# Designing a minibinder against a Staphylococcus N-acetyltransferase

A phenylalanine on a strand, ringed by hydrophobic side chains from the binder, is the most distinctive residue of this site on a Staphylococcus N-acetyltransferase. The site also takes in charged residues on nearby strands and a helical face carrying aromatic ones. The starting binder has 64 residues and three helices.

Target sequence: MKFSIRKVQTSDVALLRKVSIETFKEAYASDYDKALFDQYFEEAMSLDTLSNELHNSQSHFYFALCDDEIAGYFKLNIGSAQTEPFNSDYAELQRIYLYNAYQGLKLGQFVFDYVTQLAKNLNKRYLWLGVWSENDTAIAFYQKQGLKKIGEHVFKMGDHVDIDWTMELEL

Starting binder sequence: MEFEDFSPEFQELLKKYFEIYRKFYSRKEKQEFFKVLYKFFKKKNPEEAELFKELLKERGLIKF

This is the structural model for those sequences.
């Protein structure tokens, strides 16, 4: 198996949308709600929304490939494209989705190594991301890469509590 | 307002969608999901949807 990364071009918007929807459906298959998901895809993953993100020079999409087939995608943000008010020394890994068929093949490690090199090439000192505090597998993976928790966001509604960690890697 | 103040039917709908919400990677994606949820609920239960929207605003989770 040969892994590679290809930058998503503005002409790829329909393909990016297809990959985004398919990987999203796989990630949330156990909680699938067709009517809600269709509305989410039309609003948050519309061709116009994705095209706007692709035309933003501070928003970078990449396909992850396995033997020249698309295995997933990721989104790296800098500057004002970052989803929280981090400064110009930071890059954000906002999205990373791999099709289920390509999980467990060390593709995640290959992608993460590529992401860190991209951030270095953009002259960034730090990489940051958010992760649900109960996602033990993802947290263990990020800690193995050297990320550390630097903050959190809490969502509470009655007895329902979700905590997201903000994790940082010095590059 | 607390989660238990919603009708039992609405509580079950919210629990279902919180399982999706917690798996998103970024705070912006979570905020976009809540905006879609509001619009989705507004068609079905506009009174509780408006209460949900106001609660999210009070807690700083959504801006308009």
């Amino acid at each position: 198996m040969k892994f590679s990364i290809r930058k998503v071009q503005t002409s790829d918007v329909a393909l990016l949308r297809k990959v985004s929807i398919e990987t999203f459906k796989e990630a949330y298959a156990s909680d699938y709600d067709k009517a809600l998901f269709d509305q989410y895809f039309e609003e948050a993953m519309s061709l116009d929304t994705l095209s706007n993100e692709l035309h933003n020079s501070q928003s970078h999409f990449y396909f992850a490939l396995c033997d020249d087939e698309i295995a997933g995608y990721f989104k790296l943000n800098i500057g004002s494209a970052q989803t929280e008010p981090f400064n110009s020394d930071y890059a954000e890994l906002q999205r990373i989705y791999l099709y289920n068929a390509y999980q467990g093949l060390k593709l995640g490690q290959f992608v993460f190594d590529y992401v860190t090199q991209l951030a270095k090439n953009l002259n960034k000192r730090y990489l940051w991301l958010g992760v649900w505090s109960e996602n033990d597998t993802a947290i263990a993976f990020y800690q193995k890469q050297g990320l550390k928790k630097i903050g959190e966001h809490v969502f509470k509604m009655g007895d329902h509590v979700d905590i997201d960690w903000t994790m940082e890697l010095e590059l | 307002m607390e989660f238990e103040d919603f009708s039992p039917e609405f509580q079950e709908l919210l629990k279902k969608y919180f399982e999706i919400y917690r798996k998103f990677y970024s705070r912006k994606e979570k905020q976009e999901f809540f905006k879609v949820l509001y619009k989705f609920f507004k068609k079905k239960n506009p009174e509780e949807a408006e209460l949900f929207k106001e609660l999210l605003k009070e807690r700083g989770l959504i801006k308009f």

All structures, and all judgments of whether a change strengthens, weakens or preserves binding, are computed rather than measured. Each round makes substitutions in the best design so far, and they are carried forward only where stated.

## The turn between helices 1 and 2

Round 1 tests K23S/R27Q/E29T. Binder Lys23, at the end of helix 1, contacts target Tyr28 and forms a salt bridge with target Asp31. In binder helix 2, Arg27 rests on target His153 and Glu29 pairs with target Arg95. Against the starting design, the combination likely loses on binding. Ser23 retains target Tyr28 and Gln27 adds a hydrogen bond to target Asp164, but Thr29 only grazes the target. Both salt bridges disappear, which may explain the loss, although no substitution is tested alone.

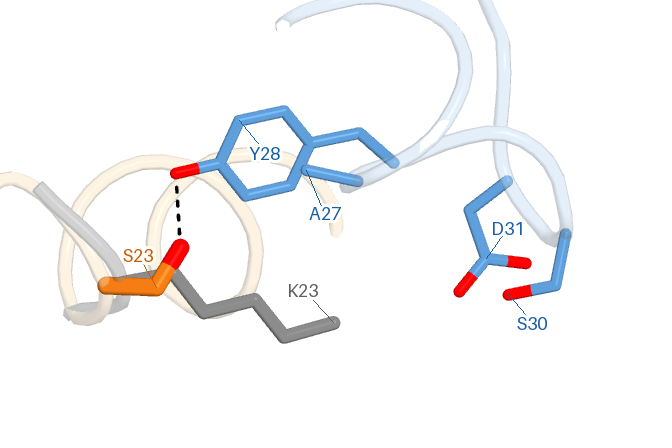
K23S is shown with target Tyr28 and Asp31, with the old side chain in gray, the new one in orange and target residues in blue. Throughout, dashed lines are the polar contacts of just the one model drawn; the text follows the consensus of the predictions, so the two can differ.

## Around target Phe155 and Met157

Round 2 tests Y17V/F18S/L56M. In binder helix 1, Tyr17 hydrogen-bonds to target Asp33 and lies against target Leu36, while Phe18 covers target Phe155, Met157 and His160. Leu56, in binder helix 3, brushes the same Phe155 and Met157. The predicted outcome is a loss of affinity. Met56 settles against target Met157, but Val17 and Ser18 scarcely reach their partners. Removing the aromatic rings probably leaves hydrophobic surface uncovered.

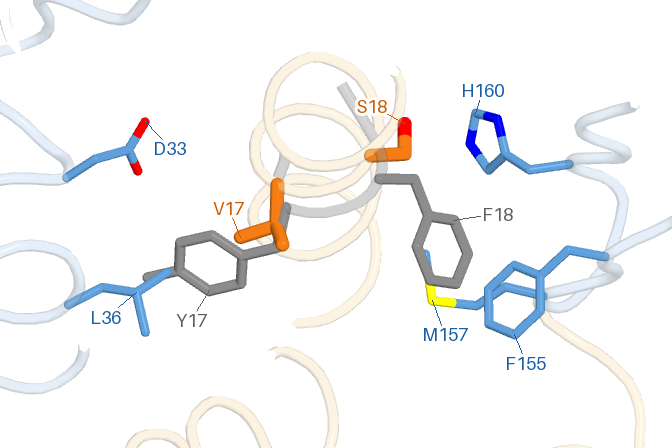
F18S and Y17V are shown with target Asp33, Leu36, Phe155, Met157 and His160.

Round 3 makes L61Y in the binder's C-terminal loop, where Leu61 touches target Phe155. The model expects binding to rise. Tyr61 keeps that contact, extends to target Met157 and hydrogen-bonds to the backbone of target Lys156. Tyrosine plausibly suits this strand because it offers both a broad ring for the nonpolar side chains and a polar group for the backbone. L61Y is carried forward.

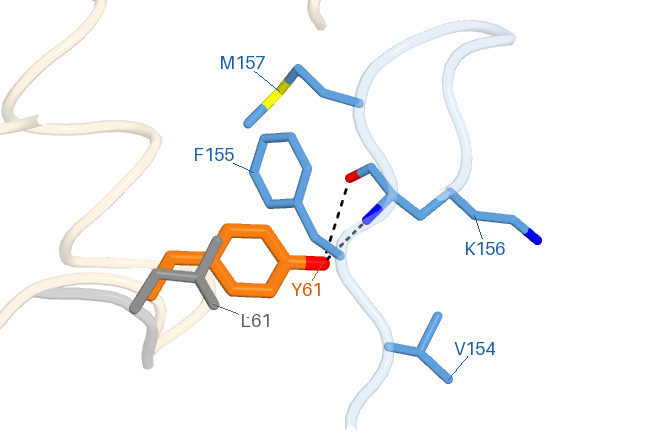
L61Y is shown beside target Phe155, Lys156 and Met157.

## The contact faces of helices 1 and 2

Round 4 makes I20R in helix 1, where binder Ile20 sits against target Asp31 and Phe37. Against the best design so far, I20R likely loses on binding. Arg20 touches target Asp31 without forming a salt bridge and gives up target Phe37. Binder Lys16, Arg22 and Lys23 also lose their salt bridges. Despite the nearby acid, the position appears to prefer a hydrophobic side chain, and another positive charge may disturb its basic neighbors.

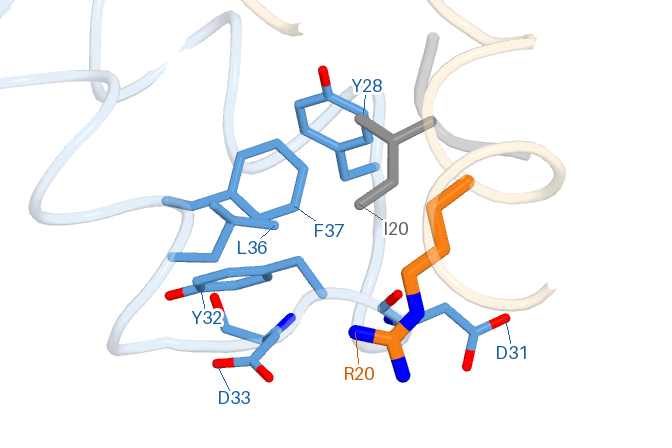
I20R is shown with target Tyr28, Asp31 and Phe37.

Round 5 tests K28N/F34W in helix 2. Binder Lys28 contacts target Thr83, and binder Phe34 contacts target Phe155. The predicted outcome is lower affinity. Both new residues keep these partners, and Asn28 adds a hydrogen bond to target Gln94. However, binder Phe18 leaves target Met157 and binder Tyr25 loses its hydrogen bond to the backbone of target Ile96. The bulkier tryptophan may shift the interface, but its effect cannot be separated from that of Asn28.

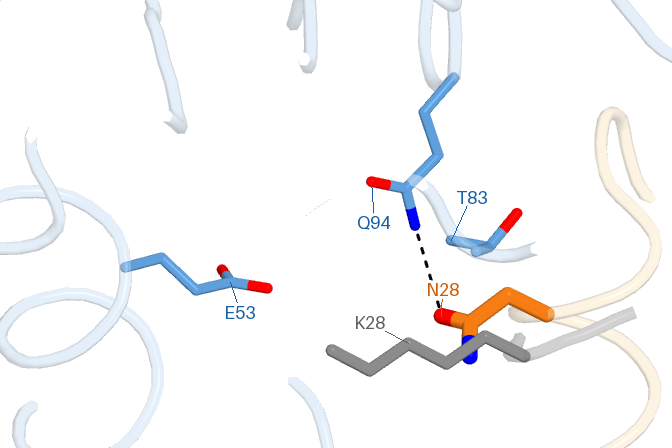
K28N is shown with target Thr83 and Gln94.

Round 6 makes Y17A, at the helix 1 tyrosine that contacts target Asp33 and Leu36. The model expects binding to hold. Ala17 makes no lasting contact, and binder Lys16 loses its salt bridge to target Asp33, so these interactions seem to contribute little. In hindsight, the other substitutions are likelier causes of the loss in round 2. The best design so far keeps Tyr17.

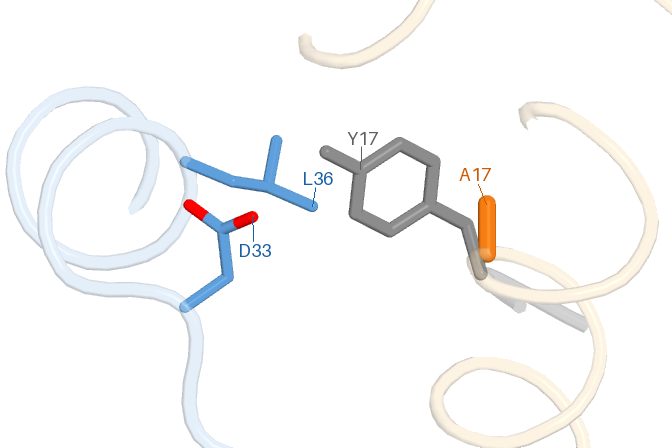
Y17A is shown with target Asp33 and Leu36.

Round 7 tests I20L/R22K/K23P in helix 1. Binder Ile20 touches target Asp31 and Phe37, binder Arg22 lies on target Trp132 and pairs with target Asp162, and the backbone of binder Lys23 bonds to target Tyr28. Against the best design so far, the set likely loses on binding. Leu20 preserves the isoleucine's contacts, but Lys22 lacks the salt bridge and Pro23 lacks the hydrogen bond. Either missing interaction could be responsible.

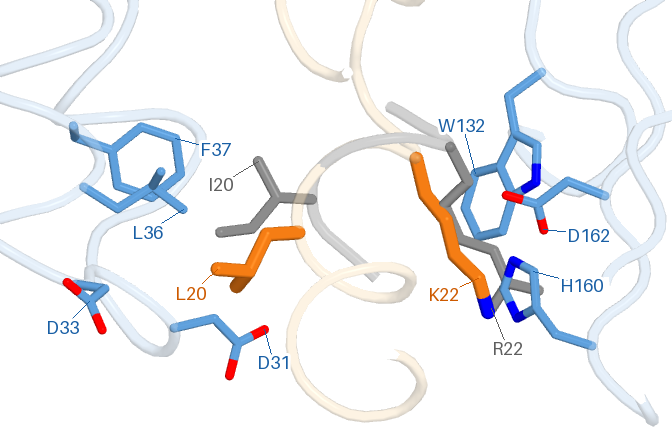
I20L and R22K are shown with target Asp31, Phe37, Trp132 and Asp162.

Round 8 makes I20F, again replacing the isoleucine next to target Asp31 and Phe37. The predicted outcome is essentially no change in affinity. Phe20 keeps target Phe37 and exchanges target Asp31 for Tyr28 and Asp33, while binder Lys16 loses its salt bridge. The site evidently has room for a larger hydrophobic group, with gains and losses perhaps cancelling. Ile20 stays in place.

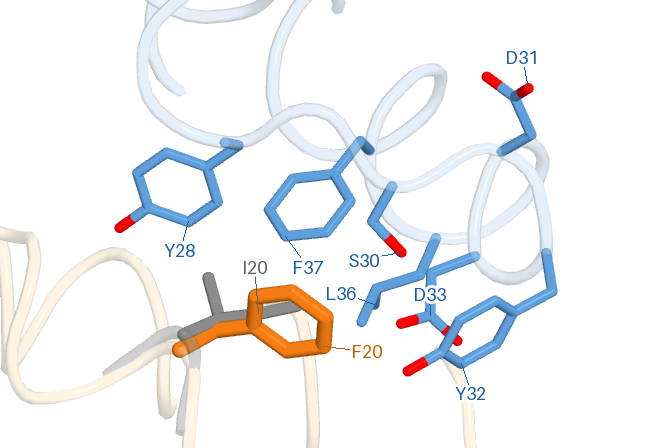
I20F is shown with target Tyr28, Asp31, Asp33 and Phe37.

Round 9 makes R22K alone, at the arginine that meets target Trp132 and Asp162. The model expects binding to fall. Lys22 touches both residues but forms no salt bridge, and binder Tyr25 loses its hydrogen bond to target Ile96. Positive charge alone seems insufficient here, probably because arginine's flat guanidinium group reaches the carboxylate with better geometry. This substitution could also account for round 7.

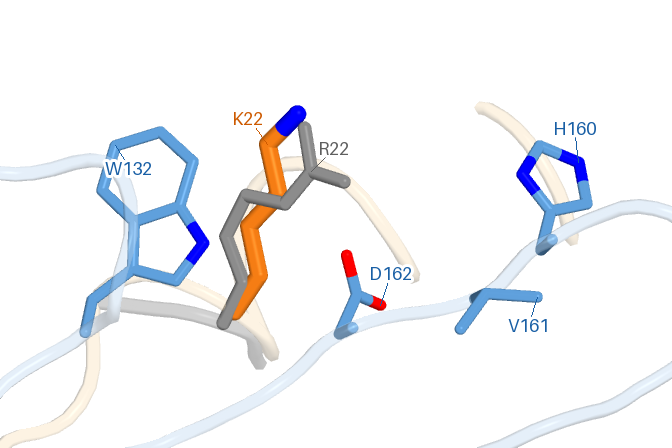
R22K is shown with target Trp132 and Asp162.

## The start of helix 2 and the preceding loop

Round 10 tests R27E/E29D. Binder Arg27 rests on target His153, and binder Glu29 forms a salt bridge with target Arg95. Against the best design so far, the pair likely wins on binding. The shorter Asp29 keeps the salt bridge and adds a hydrogen bond to target Gln94. Glu27 stays on target His153, although it brings a like charge close to target Asp164. The added hydrogen bond is a plausible source of the gain, but neither substitution is isolated. Both are carried forward.

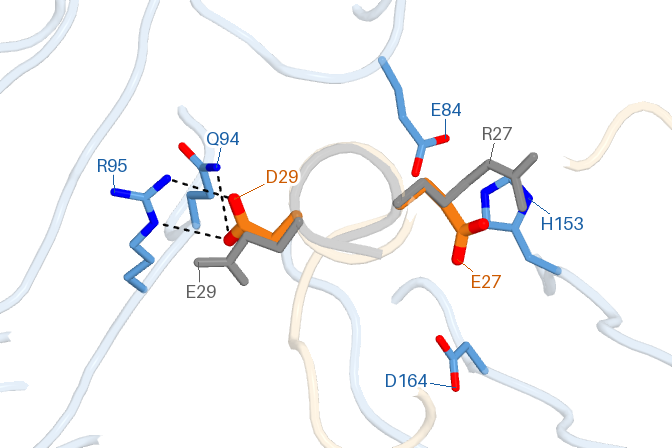
E29D and R27E are shown with target Gln94, Arg95, His153 and Asp164.

Round 11 tests L14I/F24M/F34Q. Binder Leu14, in helix 1, has no stable contact. The binder's loop residue Phe24 nests against the target's own Phe24 and Tyr40, and binder Phe34 touches target Phe155. The predicted outcome is a large loss of affinity. Met24 keeps the same partners, Ile14 and Gln34 only skim the target, and binder Tyr61 loses target Met157. A flexible methionine may fill the aromatic cluster less well than a ring, but the contacts do not clearly explain so large a drop.

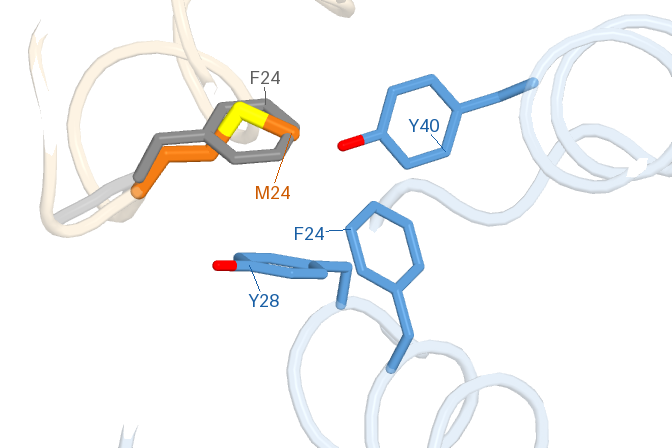
Binder substitution F24M is shown with target Phe24, Tyr28 and Tyr40.

## Along helix 2 and the target's helical face

Round 12 tests K23P/E27P/F40Y. Binder Lys23 bonds through its backbone to target Tyr28, binder Glu27 touches target His153, and binder Phe40, in helix 2, covers target Ala35, Leu36 and Gln39. The model expects binding to fall sharply. Both prolines still touch the target and Tyr40 gains a hydrogen bond to target Asp33, but the backbone bond at position 23 disappears. Proline restricts the backbone and lacks an amide hydrogen, so it may distort the helix ends flanking the binder's loop.

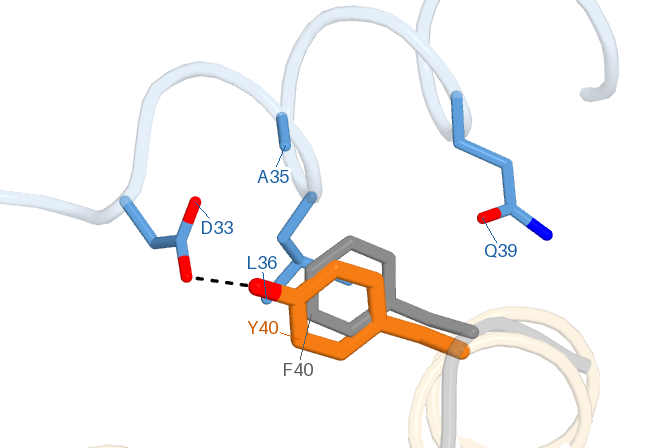
F40Y is shown with target Asp33, Ala35, Leu36 and Gln39.

Round 13 tests K16N/D29P/F40N. Binder Lys16, in helix 1, now only brushes target Asp33. Binder Asp29 engages target Gln94 and Arg95, and binder Phe40 lies on the helix around target Leu36. Against the best design so far, the set likely loses heavily on binding. No reliable bound arrangement emerges, so the new contacts are unknown. Removing both a paired charge and a hydrophobic ring, while placing proline in a helix, could together undermine docking.

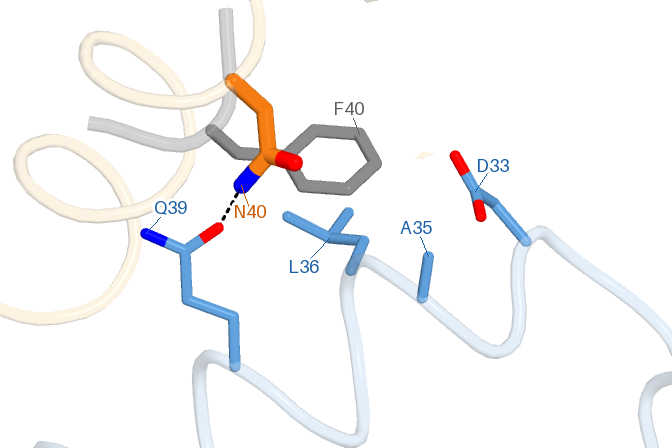
F40N is shown with target Asp33, Ala35, Leu36 and Gln39.

Round 14 tests F3R/Y25T/F40E. In the binder's loops, Phe3 touches target Met157 and Gly158, while Tyr25 lies against target Ile96 and Tyr97 and bonds to the former's backbone. Binder Phe40 covers target Ala35, Leu36 and Gln39. The predicted outcome is a large drop in affinity. Arg3 finds no steady partner, Thr25 bonds to the backbone of target Gln94 instead, and Glu40 retains only target Leu36. Aromatic packing is lost in separate regions at once, which probably explains the size of the effect.

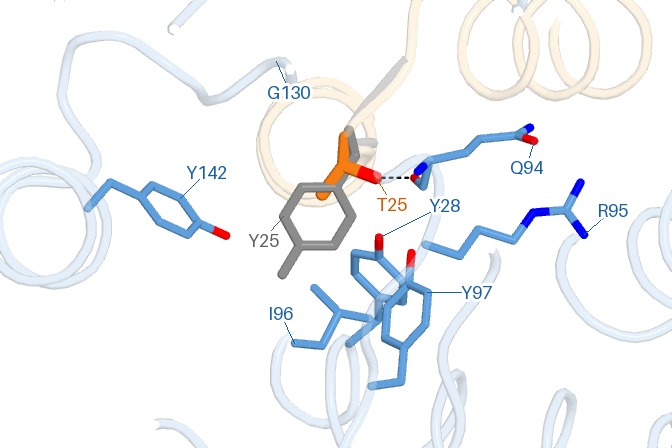
Y25T is shown with target Gln94, Ile96 and Tyr97.

Round 15 tests K23Q/F40Y, changing the lysine on target Tyr28 and the phenylalanine on target Ala35, Leu36 and Gln39. The model expects binding to hold. Gln23 contacts target Phe24, Ala27 and Tyr28, and its backbone bonds to target Tyr97. Tyr40 preserves the ring's packing and bonds to target Asp33, while binder Lys43 loses a hydrogen bond to target Gln39. Tyrosine thus appears tolerated, which points toward the prolines in round 12. Neither substitution is kept.

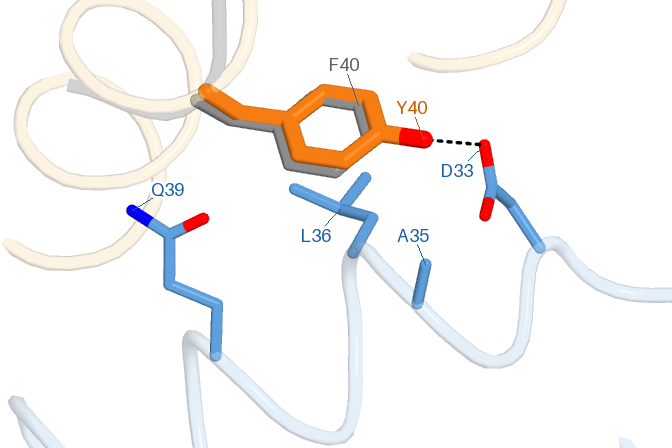
F40Y is shown alongside target Asp33, Ala35, Leu36 and Gln39.

Round 16 tests Y21Q/E27N/F40Q. Binder Tyr21, in helix 1, lies on target Phe155, binder Glu27 on target His153, and binder Phe40 on the helix around target Leu36. Against the best design so far, the set likely loses on binding. Gln21 hydrogen-bonds to target Asp162, Gln40 bonds to target Gln39 and the Ala35 backbone, and Asn27 removes the like charge near target Asp164. These polar gains apparently fail to replace aromatic packing, perhaps because water competes for such bonds.

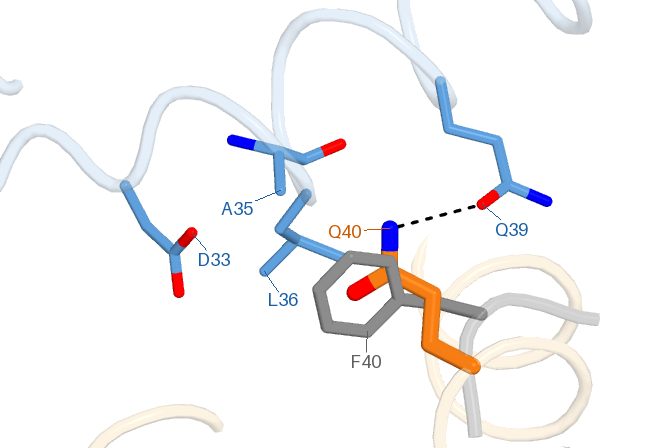
F40Q is shown with target Ala35, Leu36 and Gln39.

Round 17 tests I20F/F34Q/Y38V. Binder Ile20 now touches only target Phe37, binder Phe34 contacts target Phe155, and binder Tyr38, in helix 2, has no persistent target contact. The predicted outcome is a gain of affinity. Phe20 spans target Tyr28, Asp31 and Phe37, whereas Gln34 grazes target Phe155 and Val38 stays out of contact. Elsewhere, binder Lys15 pairs with target Asp159, the backbone of binder Lys23 bonds to target Tyr97, and binder Phe33 reaches target Phe37. Because I20F alone is neutral in round 8, the gain may reflect a resettling of the helices in this combination. All three substitutions are kept.

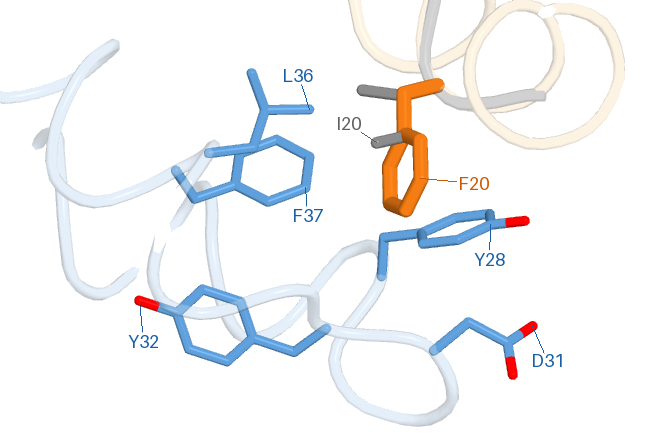
I20F is shown with target Tyr28, Asp31 and Phe37.

## The whole interface

The best design overall comes from round 17 and carries I20F/R27E/E29D/F34Q/Y38V/L61Y. It is predicted to bind far better than the starting design, and its interface is modelled with confidence.

Final binder sequence: MEFEDFSPEFQELLKKYFEFYRKFYSEKDKQEFQKVLVKFFKKKNPEEAELFKELLKERGYIKF

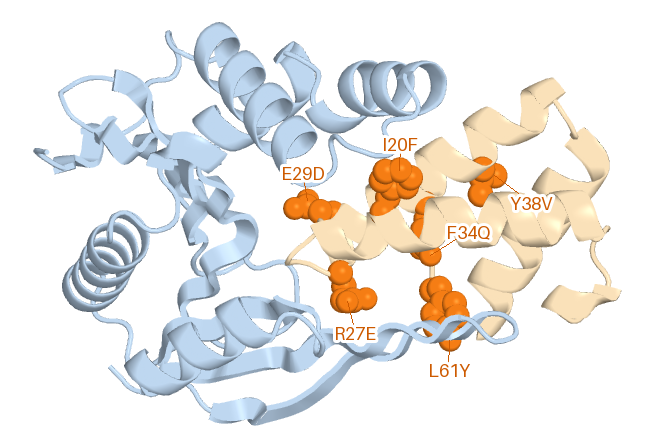
The final complex is shown with the target in pale blue, the binder in pale orange and side chains that differ from the start as orange spheres.

The predictions favor aromatic coverage of the target's hydrophobic patches. Binder Phe3, Phe18, Tyr21 and Tyr61 cover the strand bearing target Phe155 and Met157, with the clearest evidence for tyrosine at position 61. On the target's helical face, they favor a hydrophobic residue at binder position 20 and rings at 24 and 40, with binder Tyr25 against target Ile96 and Tyr97. Support for most of these rings comes from combined substitutions, and those at binder positions 17 and 34 appear dispensable.

Among polar contacts, the predictions favor arginine at binder position 22 for target Trp132 and Asp162, and an acid at 29 for target Arg95, best as Asp29 alongside Glu27. They disfavor arginine at 20, lysine at 22, combinations that put proline near the turn between helices 1 and 2, and trading several well-packed rings for polar side chains, even when new hydrogen bonds form.